Student: The target is the SCP2 domain-containing protein from Candidatus Marsarchaeota group 2: MFKSCIVNFLDCGVILLSMDSPFEILSELVGKAAQNTRLKEKTKDWNKVFQFRPTDSDPFYLVIKGGEVKLEKGSAPNAVATIIMPAGDMVQLFRGQLDAVQAFFSGKLKVEGNMFEAQSLQSLIEATR

The starting minibinder is: SDGGFSAEEKERIAEFAKQVGKQVKSKKAARRYQKMFAQATSKKEIKRMVRRAFKIIEKRLDA

Folding the sequences together gives this model.
């Protein structure tokens, strides 16, 4: 086996490791929400924090207050709901490629706190796409 | 298949029904949802009932 073939193969593998994270996908959605006056009006009376805990990557949280949306790394003290699932599944959920109800009943998606608040967030994400 | 639910699925169904009851603050409503979910025979039926419950409760949260 020649050295040039092996090096090219390994480089292709490194490229695959640079796939988007659920934080990056949600950051794109937050950017779209900031330009959407209907979503700002719908959430003008909100004061809610949503925690995300991928089982295999770092946590992050979303603050929705007064029609504004902020995405932050880490953990928040006052989340109304905490969404727990594998990072890959979380990316698919944000992209509309995973059925949240099916994921919940199969055990892939766990919700701590108020799951109906988590559902209202899911409806908002679907409206932002 | 449509005929069976795993132990984890049954547990998640019972937890959902309990949470519906907490949202409406009515033991009678909670028992009604538990009975409805217990009588369901397919995963499609459960998903439909869950989506309907979410829609109803989401509207009440917005009010």
């Amino acid at each position: 086996m020649f050295k040039s073939c092996i090096v090219n193969f390994l480089d292709c593998g490194v490229i695959l490791l640079s796939m988007d994270s659920p934080f990056e996908i949600l950051s794109e959605l937050v950017g779209k929400a900031a330009q959407n006056t209907r979503l700002k009006e719908k959430t003008k009376d909100w004061n809610k924090v949503f925690q995300f805990r991928p089982t295999d990557s770092d946590p992050f949280y979303l603050v929705i207050k007064g029609g504004e949306v902020k995405l932050e790394k880490g953990s928040a003290p006052n989340a109304v709901a905490t969404i727990i699932m594998p990072a890959g599944d979380m990316v698919q959920l944000f992209r509309g490629q995973l059925d949240a109800v099916q994921a919940f009943f199969s055990g892939k998606l766990k919700v701590e706190g108020n799951m109906f608040e988590a559902q209202s967030l899911q409806s908002l994400i679907e409206a932002t796409r | 298949s449509d005929g069976g639910f795993s132990a984890e699925e049954k547990e998640r169904i019972a937890e959902f029904a309990k949470q519906v009851g907490k949202q409406v603050k009515s033991k009678k409503a909670a028992r009604r949802y538990q009975k409805m979910f217990a009588q369901a025979t397919s995963k499609k039926e459960i998903k439909r009932m869950v989506r309907r419950a979410f829609k109803i409760i989401e509207k009440r949260l917005d009010a």

Tutor: None of these binders has been made or tested, so all structures and binding effects are predictions.

Student: How would you categorise E9R, in binder helix 1: affinity-enhancing, affinity-reducing or affinity-neutral?

Tutor: Affinity-neutral, by prediction. The starting design has no reliable placement on the target. The new arginine rests against target F105, but without a clear benefit, so the start remains the parent.

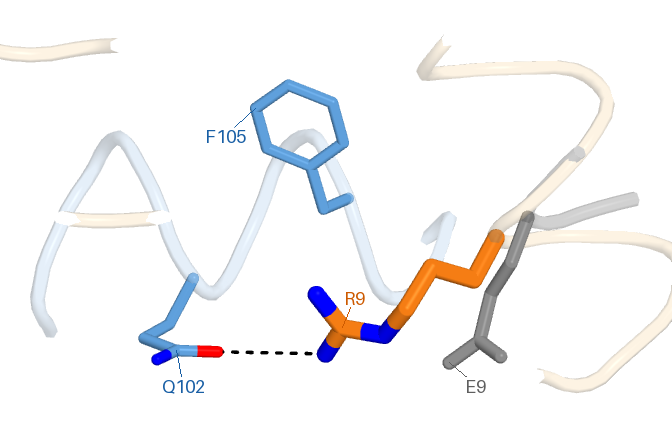
Binder swap E9R near target Q102 and F105, with the old side chain gray, the new one orange and target residues blue. Throughout, dashed lines are the polar contacts of just the one model drawn; a bond that most other predictions lack is treated as absent in the text.

Student: Would the binder bind better or worse after R12A in helix 1 and I57Q in helix 3?

Tutor: Worse, the predictions say. One swap removes a long, charged side chain and the other makes a hydrophobic position polar. Neither parent nor mutant docks convincingly, so contacts cannot apportion the blame.

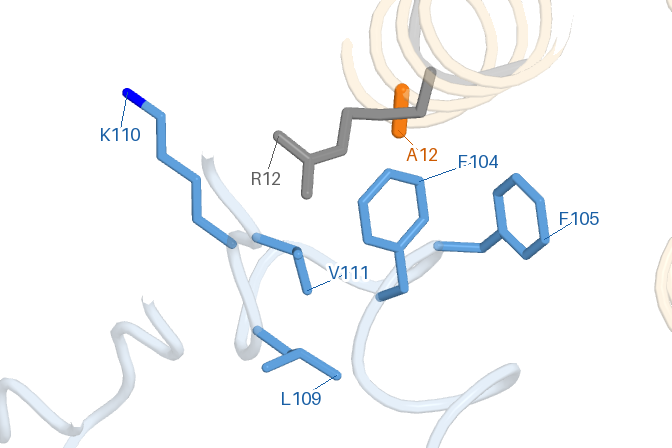
Binder swap R12A with target F104, F105 and L109 to V111.

Student: Does the mutant with Q19E in helix 1 and I46T in helix 3 lose affinity?

Tutor: No, predicted affinity is preserved. Adding a negative charge and a smaller, more polar side chain leaves the binding mode uncertain, and the parent stays.

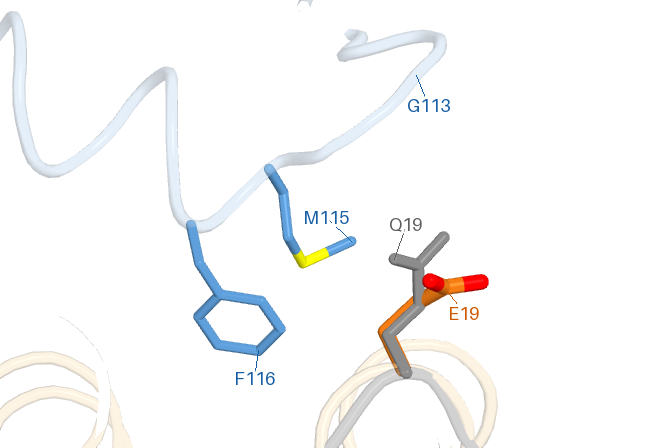
Binder swap Q19E with target G113, M115 and F116.

Student: How would you categorise Q19Y together with V50L and R51I in helix 3?

Tutor: Affinity-reducing, as modelled. All three add hydrophobic surface, yet no dependable interface emerges, and their individual effects cannot be separated here.

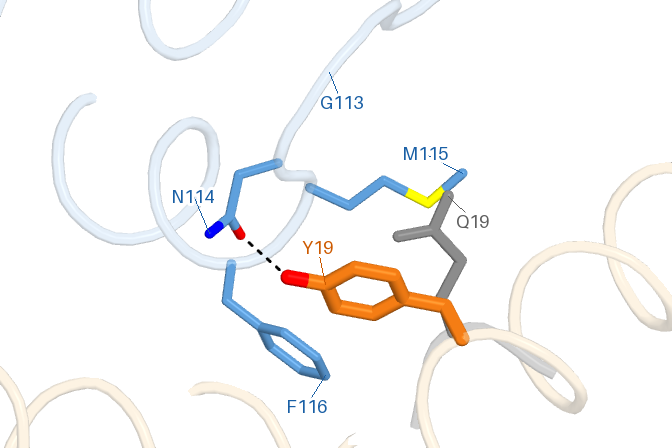
Binder swap Q19Y with target G113 to F116.

Student: Is binding better or worse after E9G in helix 1 and L61V in helix 3?

Tutor: It is predicted to be worse. Glycine and valine both suit helices less than the residues they replace, which may matter, but there are no trustworthy contacts to consult.

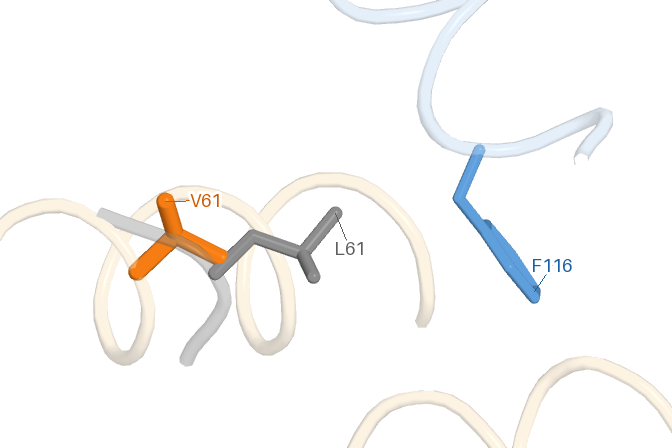
Binder swap L61V with target F116.

Student: Does L61F alone lose affinity?

Tutor: Yes, computed affinity is lost. Replacing leucine with a larger aromatic side chain still leaves the binder without a settled position, so the cause is unclear.

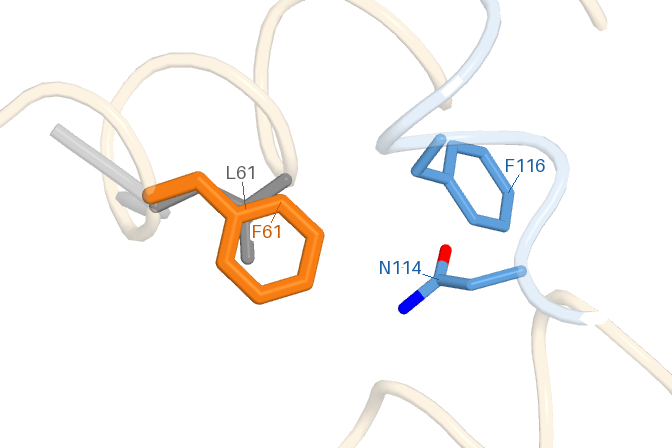
Binder swap L61F with target N114 and F116.

Student: Which category fits R12D with F54I, in helices 1 and 3?

Tutor: Affinity-reducing, in the predictions. The pair reverses a charge and removes an aromatic ring. With docking uncertain before and after, either could be responsible.

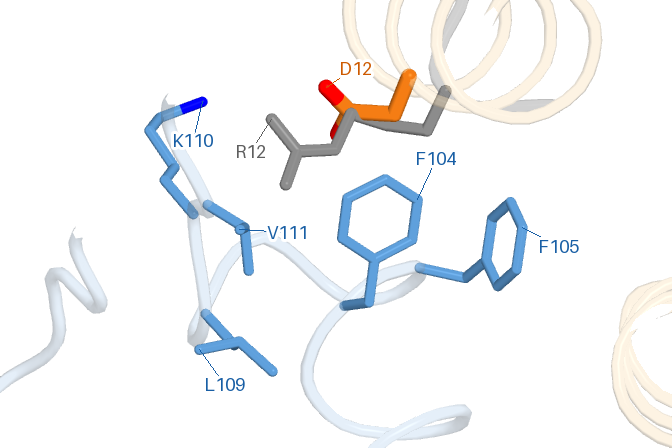
Binder swap R12D with target F104, F105 and L109 to V111.

Student: Would Q19Y by itself bind better or worse?

Tutor: Better, by prediction, and it becomes the parent. The binder now takes a defined position, with its tyrosine lying against target M115 and F116 and hydrogen bonding to N114 and the F116 backbone. A ring with a hydroxyl plausibly suits this hydrophobic patch and its polar edges. That suggests V50L, R51I or both spoiled the earlier triple mutant.

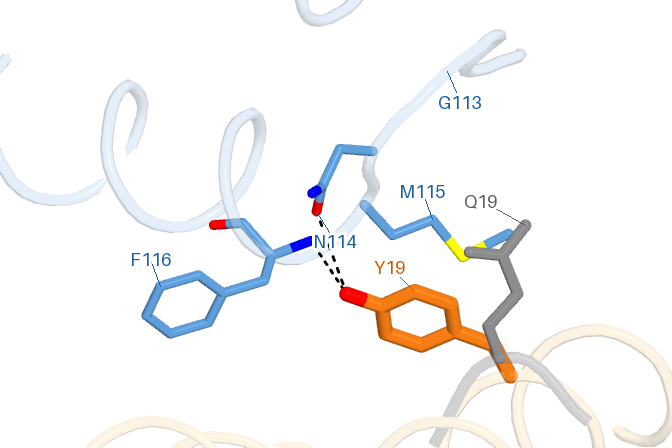
Binder swap Q19Y with target G113, N114, M115 and F116.

Student: Does K47L, in helix 3, lose affinity?

Tutor: Yes, modelled affinity falls. The lysine touches target D99 and V101 and forms a salt bridge with D99, whereas the leucine mutant has no reliable placement. In this particular parent, the charge pair may help position the helix.

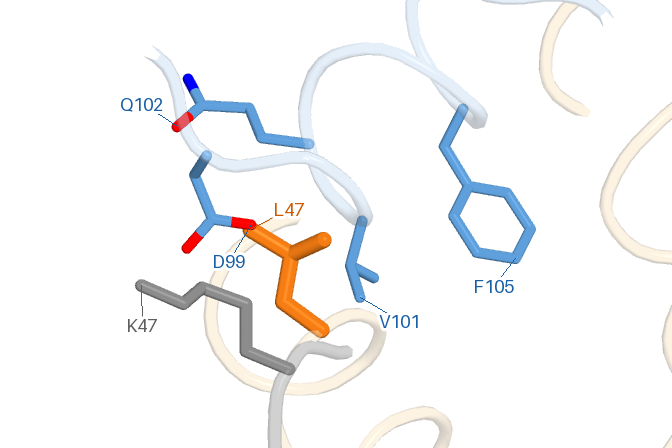
Binder swap K47L with target D99, V101, Q102 and F105.

Student: How would you categorise F54A?

Tutor: Strongly affinity-reducing, as predicted. The phenylalanine sits against target M115, F116 and Q119, and with alanine the defined binding mode disappears. A methyl group probably cannot fill the space the ring leaves.

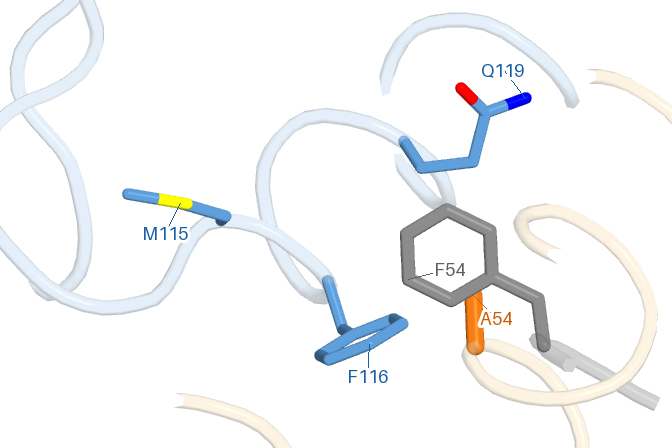
Binder swap F54A with target M115, F116 and Q119.

Student: Better or worse after I13W in helix 1, together with I57Q?

Tutor: Far worse, the predictions suggest. Binder I13 contacts target F105 and binder I57 contacts target F116, but the mutant no longer docks convincingly. Tryptophan may be too bulky or glutamine too polar for these aromatic partners, though neither swap is isolated.

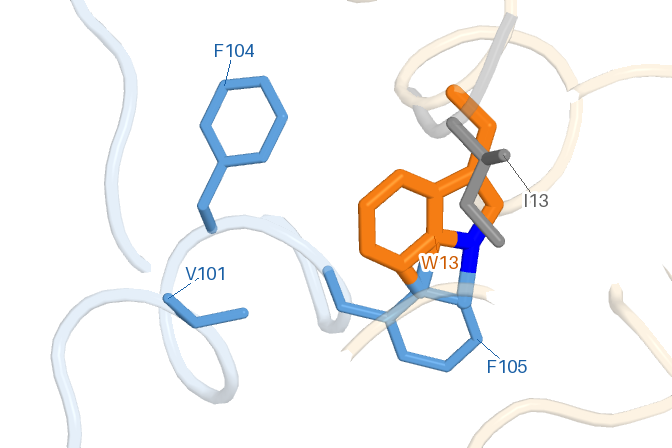
Binder swap I13W with target V101, F104 and F105.

Student: Does the R12Q mutant lose affinity?

Tutor: No, affinity is expected to hold. Like arginine, glutamine lies against target F104 and F105 and hydrogen bonds to the backbone of F104 and L109, so reach and hydrogen bond donors may matter more than charge. Binder E8 also gains contact with target G107 and a salt bridge with target K110, and binder Y19 leans on target N114. These bring no clear advantage, so the parent keeps R12.

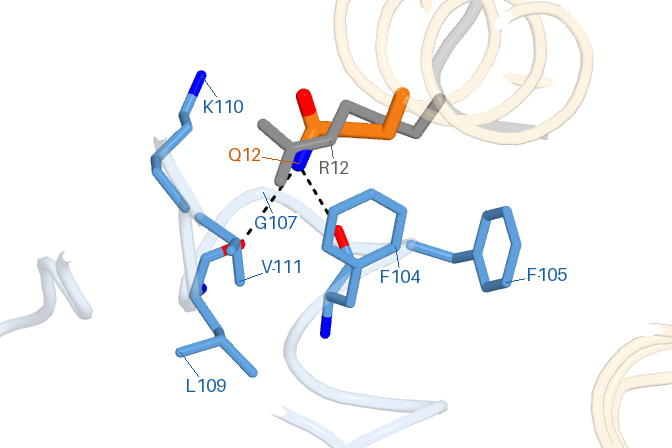
Binder swap R12Q with target F104, F105, G107, L109 and K110.

Student: Which category fits K43M, V50A and R51Y together, all in helix 3?

Tutor: Strongly affinity-enhancing, by prediction, and this mutant becomes the parent. Binder K43 only grazes target Q102, whereas methionine settles against Q102 and F105. Alanine at 50 keeps the valine's contact with target F105 but gives up V101. Tyrosine at 51 now meets target V101, where arginine had no lasting partner, and binder R12 adds contact with target G107.

Trading two charged residues for hydrophobic surface probably covers this patch better, perhaps with alanine making room, but no single swap can take the credit.

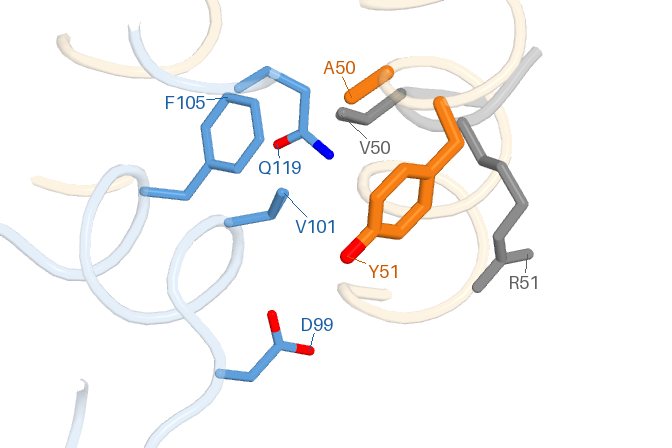
Binder swaps V50A and R51Y with target D99, V101, F105 and Q119.

Student: Would binding be better or worse after D62N, near the end of helix 3?

Tutor: Better, as computed, so it is carried forward. The swap removes a negative charge, but neither residue touches the target consistently here, and the contacts do not explain the gain.

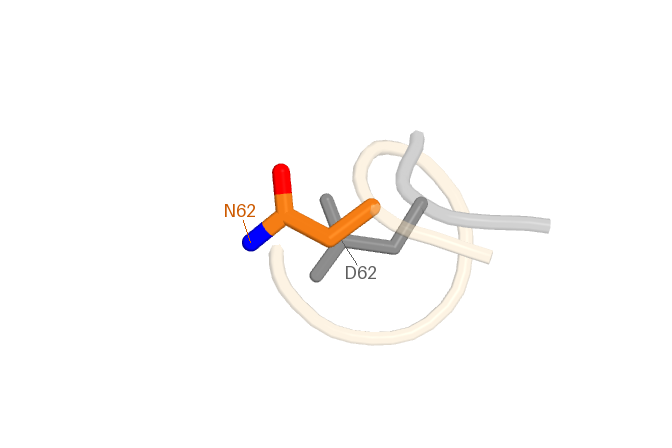
Binder swap D62N, with no target residue close enough to draw.

Student: Does combining E15K in helix 1 with K47L lose affinity?

Tutor: No, it gains predicted affinity and becomes the parent. Binder E15 touches target M115, and lysine keeps that contact while adding target F104 and a hydrogen bond to the V111 backbone. Leucine at 47 gives up the salt bridge with target D99, keeps V101 and adds Q102 and F105.

The binder also shifts. Its R12 gains a hydrogen bond to the target F105 backbone, its Y19 trades a hydrogen bond with target N114 for one with Q119, and its Q23 reaches target F116. Binder E8 and F16 lose contact with target G107 and M115, respectively.

Since K47L alone was unfavorable earlier, either the changed surroundings now suit leucine or E15K outweighs its cost.

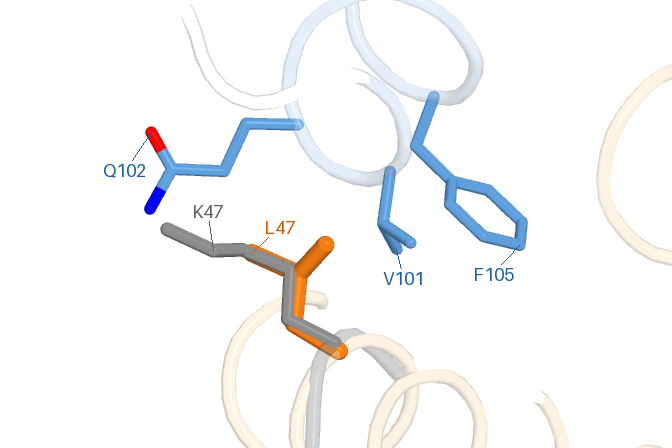
Binder swap K47L with target V101, Q102 and F105, the old binder overlaid on the new pose.

Student: How would you categorise R12Y?

Tutor: Strongly affinity-reducing, in the predictions. Arginine runs along target F104, F105 and G107 and hydrogen bonds to the F105 backbone, while tyrosine leaves the docking uncertain. A rigid ring probably cannot follow the path available to flexible arginine or glutamine.

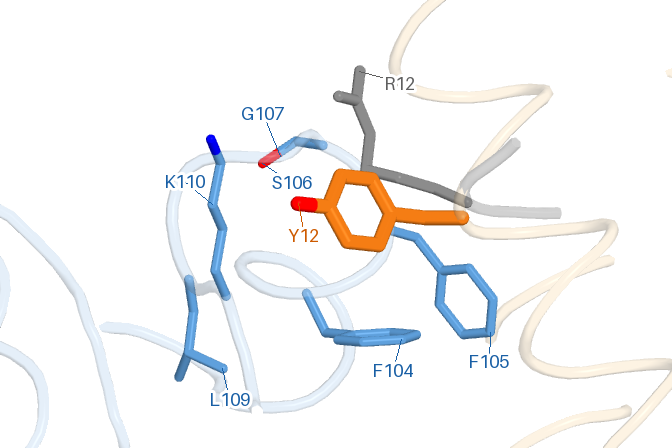
Binder swap R12Y with target F104 to G107, L109 and K110.

Student: Would the binder bind better or worse after K15R?

Tutor: Neither, predicted binding is similar. Arginine keeps the contact with target M115 and the hydrogen bond to the V111 backbone, adding one to the G113 backbone but losing F104. These changes may cancel, and the parent keeps K15.

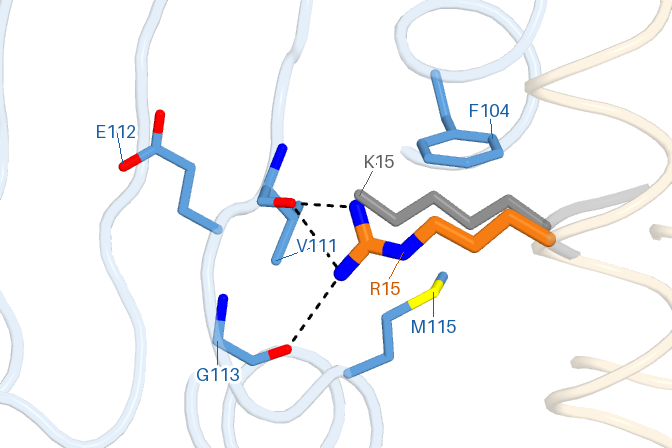
Binder swap K15R with target F104, V111, G113 and M115.

Student: Which design is best overall?

Tutor: The one carrying E15K, Q19Y, K43M, K47L, V50A, R51Y and D62N, which has a confidently modelled interface and is predicted to bind far better than the start: SDGGFSAEEKERIAKFAKYVGKQVKSKKAARRYQKMFAQATSMKEILRMAYRAFKIIEKRLNA

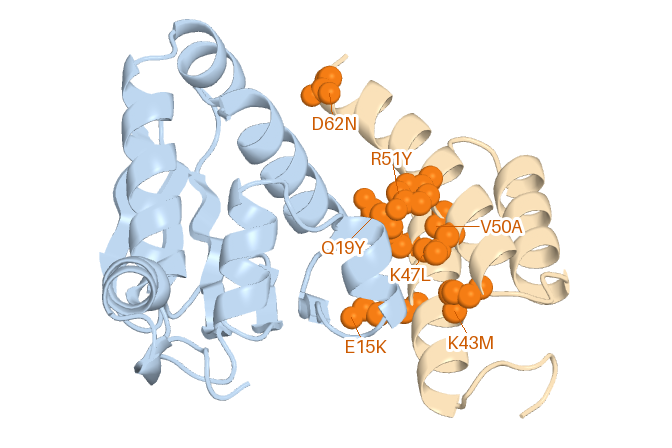
The whole final complex, with the target pale blue, the binder pale orange and side chains that differ from the start as orange spheres.

Student: What does this target want from a binder?

Tutor: The predictions favor hydrophobic cover over two patches, with hydrogen bonds at their edges. Target F105 is surrounded by binder I13, F16, M43, I46, L47 and A50. Beside them, binder Y51 covers target V101 and hydrogen bonds to D99 and Q102. The patch around target F116 and Q119 takes aromatic Y19 and F54 and aliphatic I57 and L61 from the binder, with single swaps giving the clearest support to the two rings.

Binder positions 12 and 15 appear to need long, flexible donors that reach the target backbone: arginine or glutamine at 12, lysine or arginine at 15. Asparagine is favored over aspartate at 62, and in the final complex it hydrogen bonds to target K42 and S123.

The predictions argue against tyrosine at binder position 12, alanine at 54 and, at least in the starting design, phenylalanine at 61. Tryptophan at 13 and glutamine at 57 are suspect, though seen only in combinations, and leucine at 47 is supported only alongside the other retained swaps.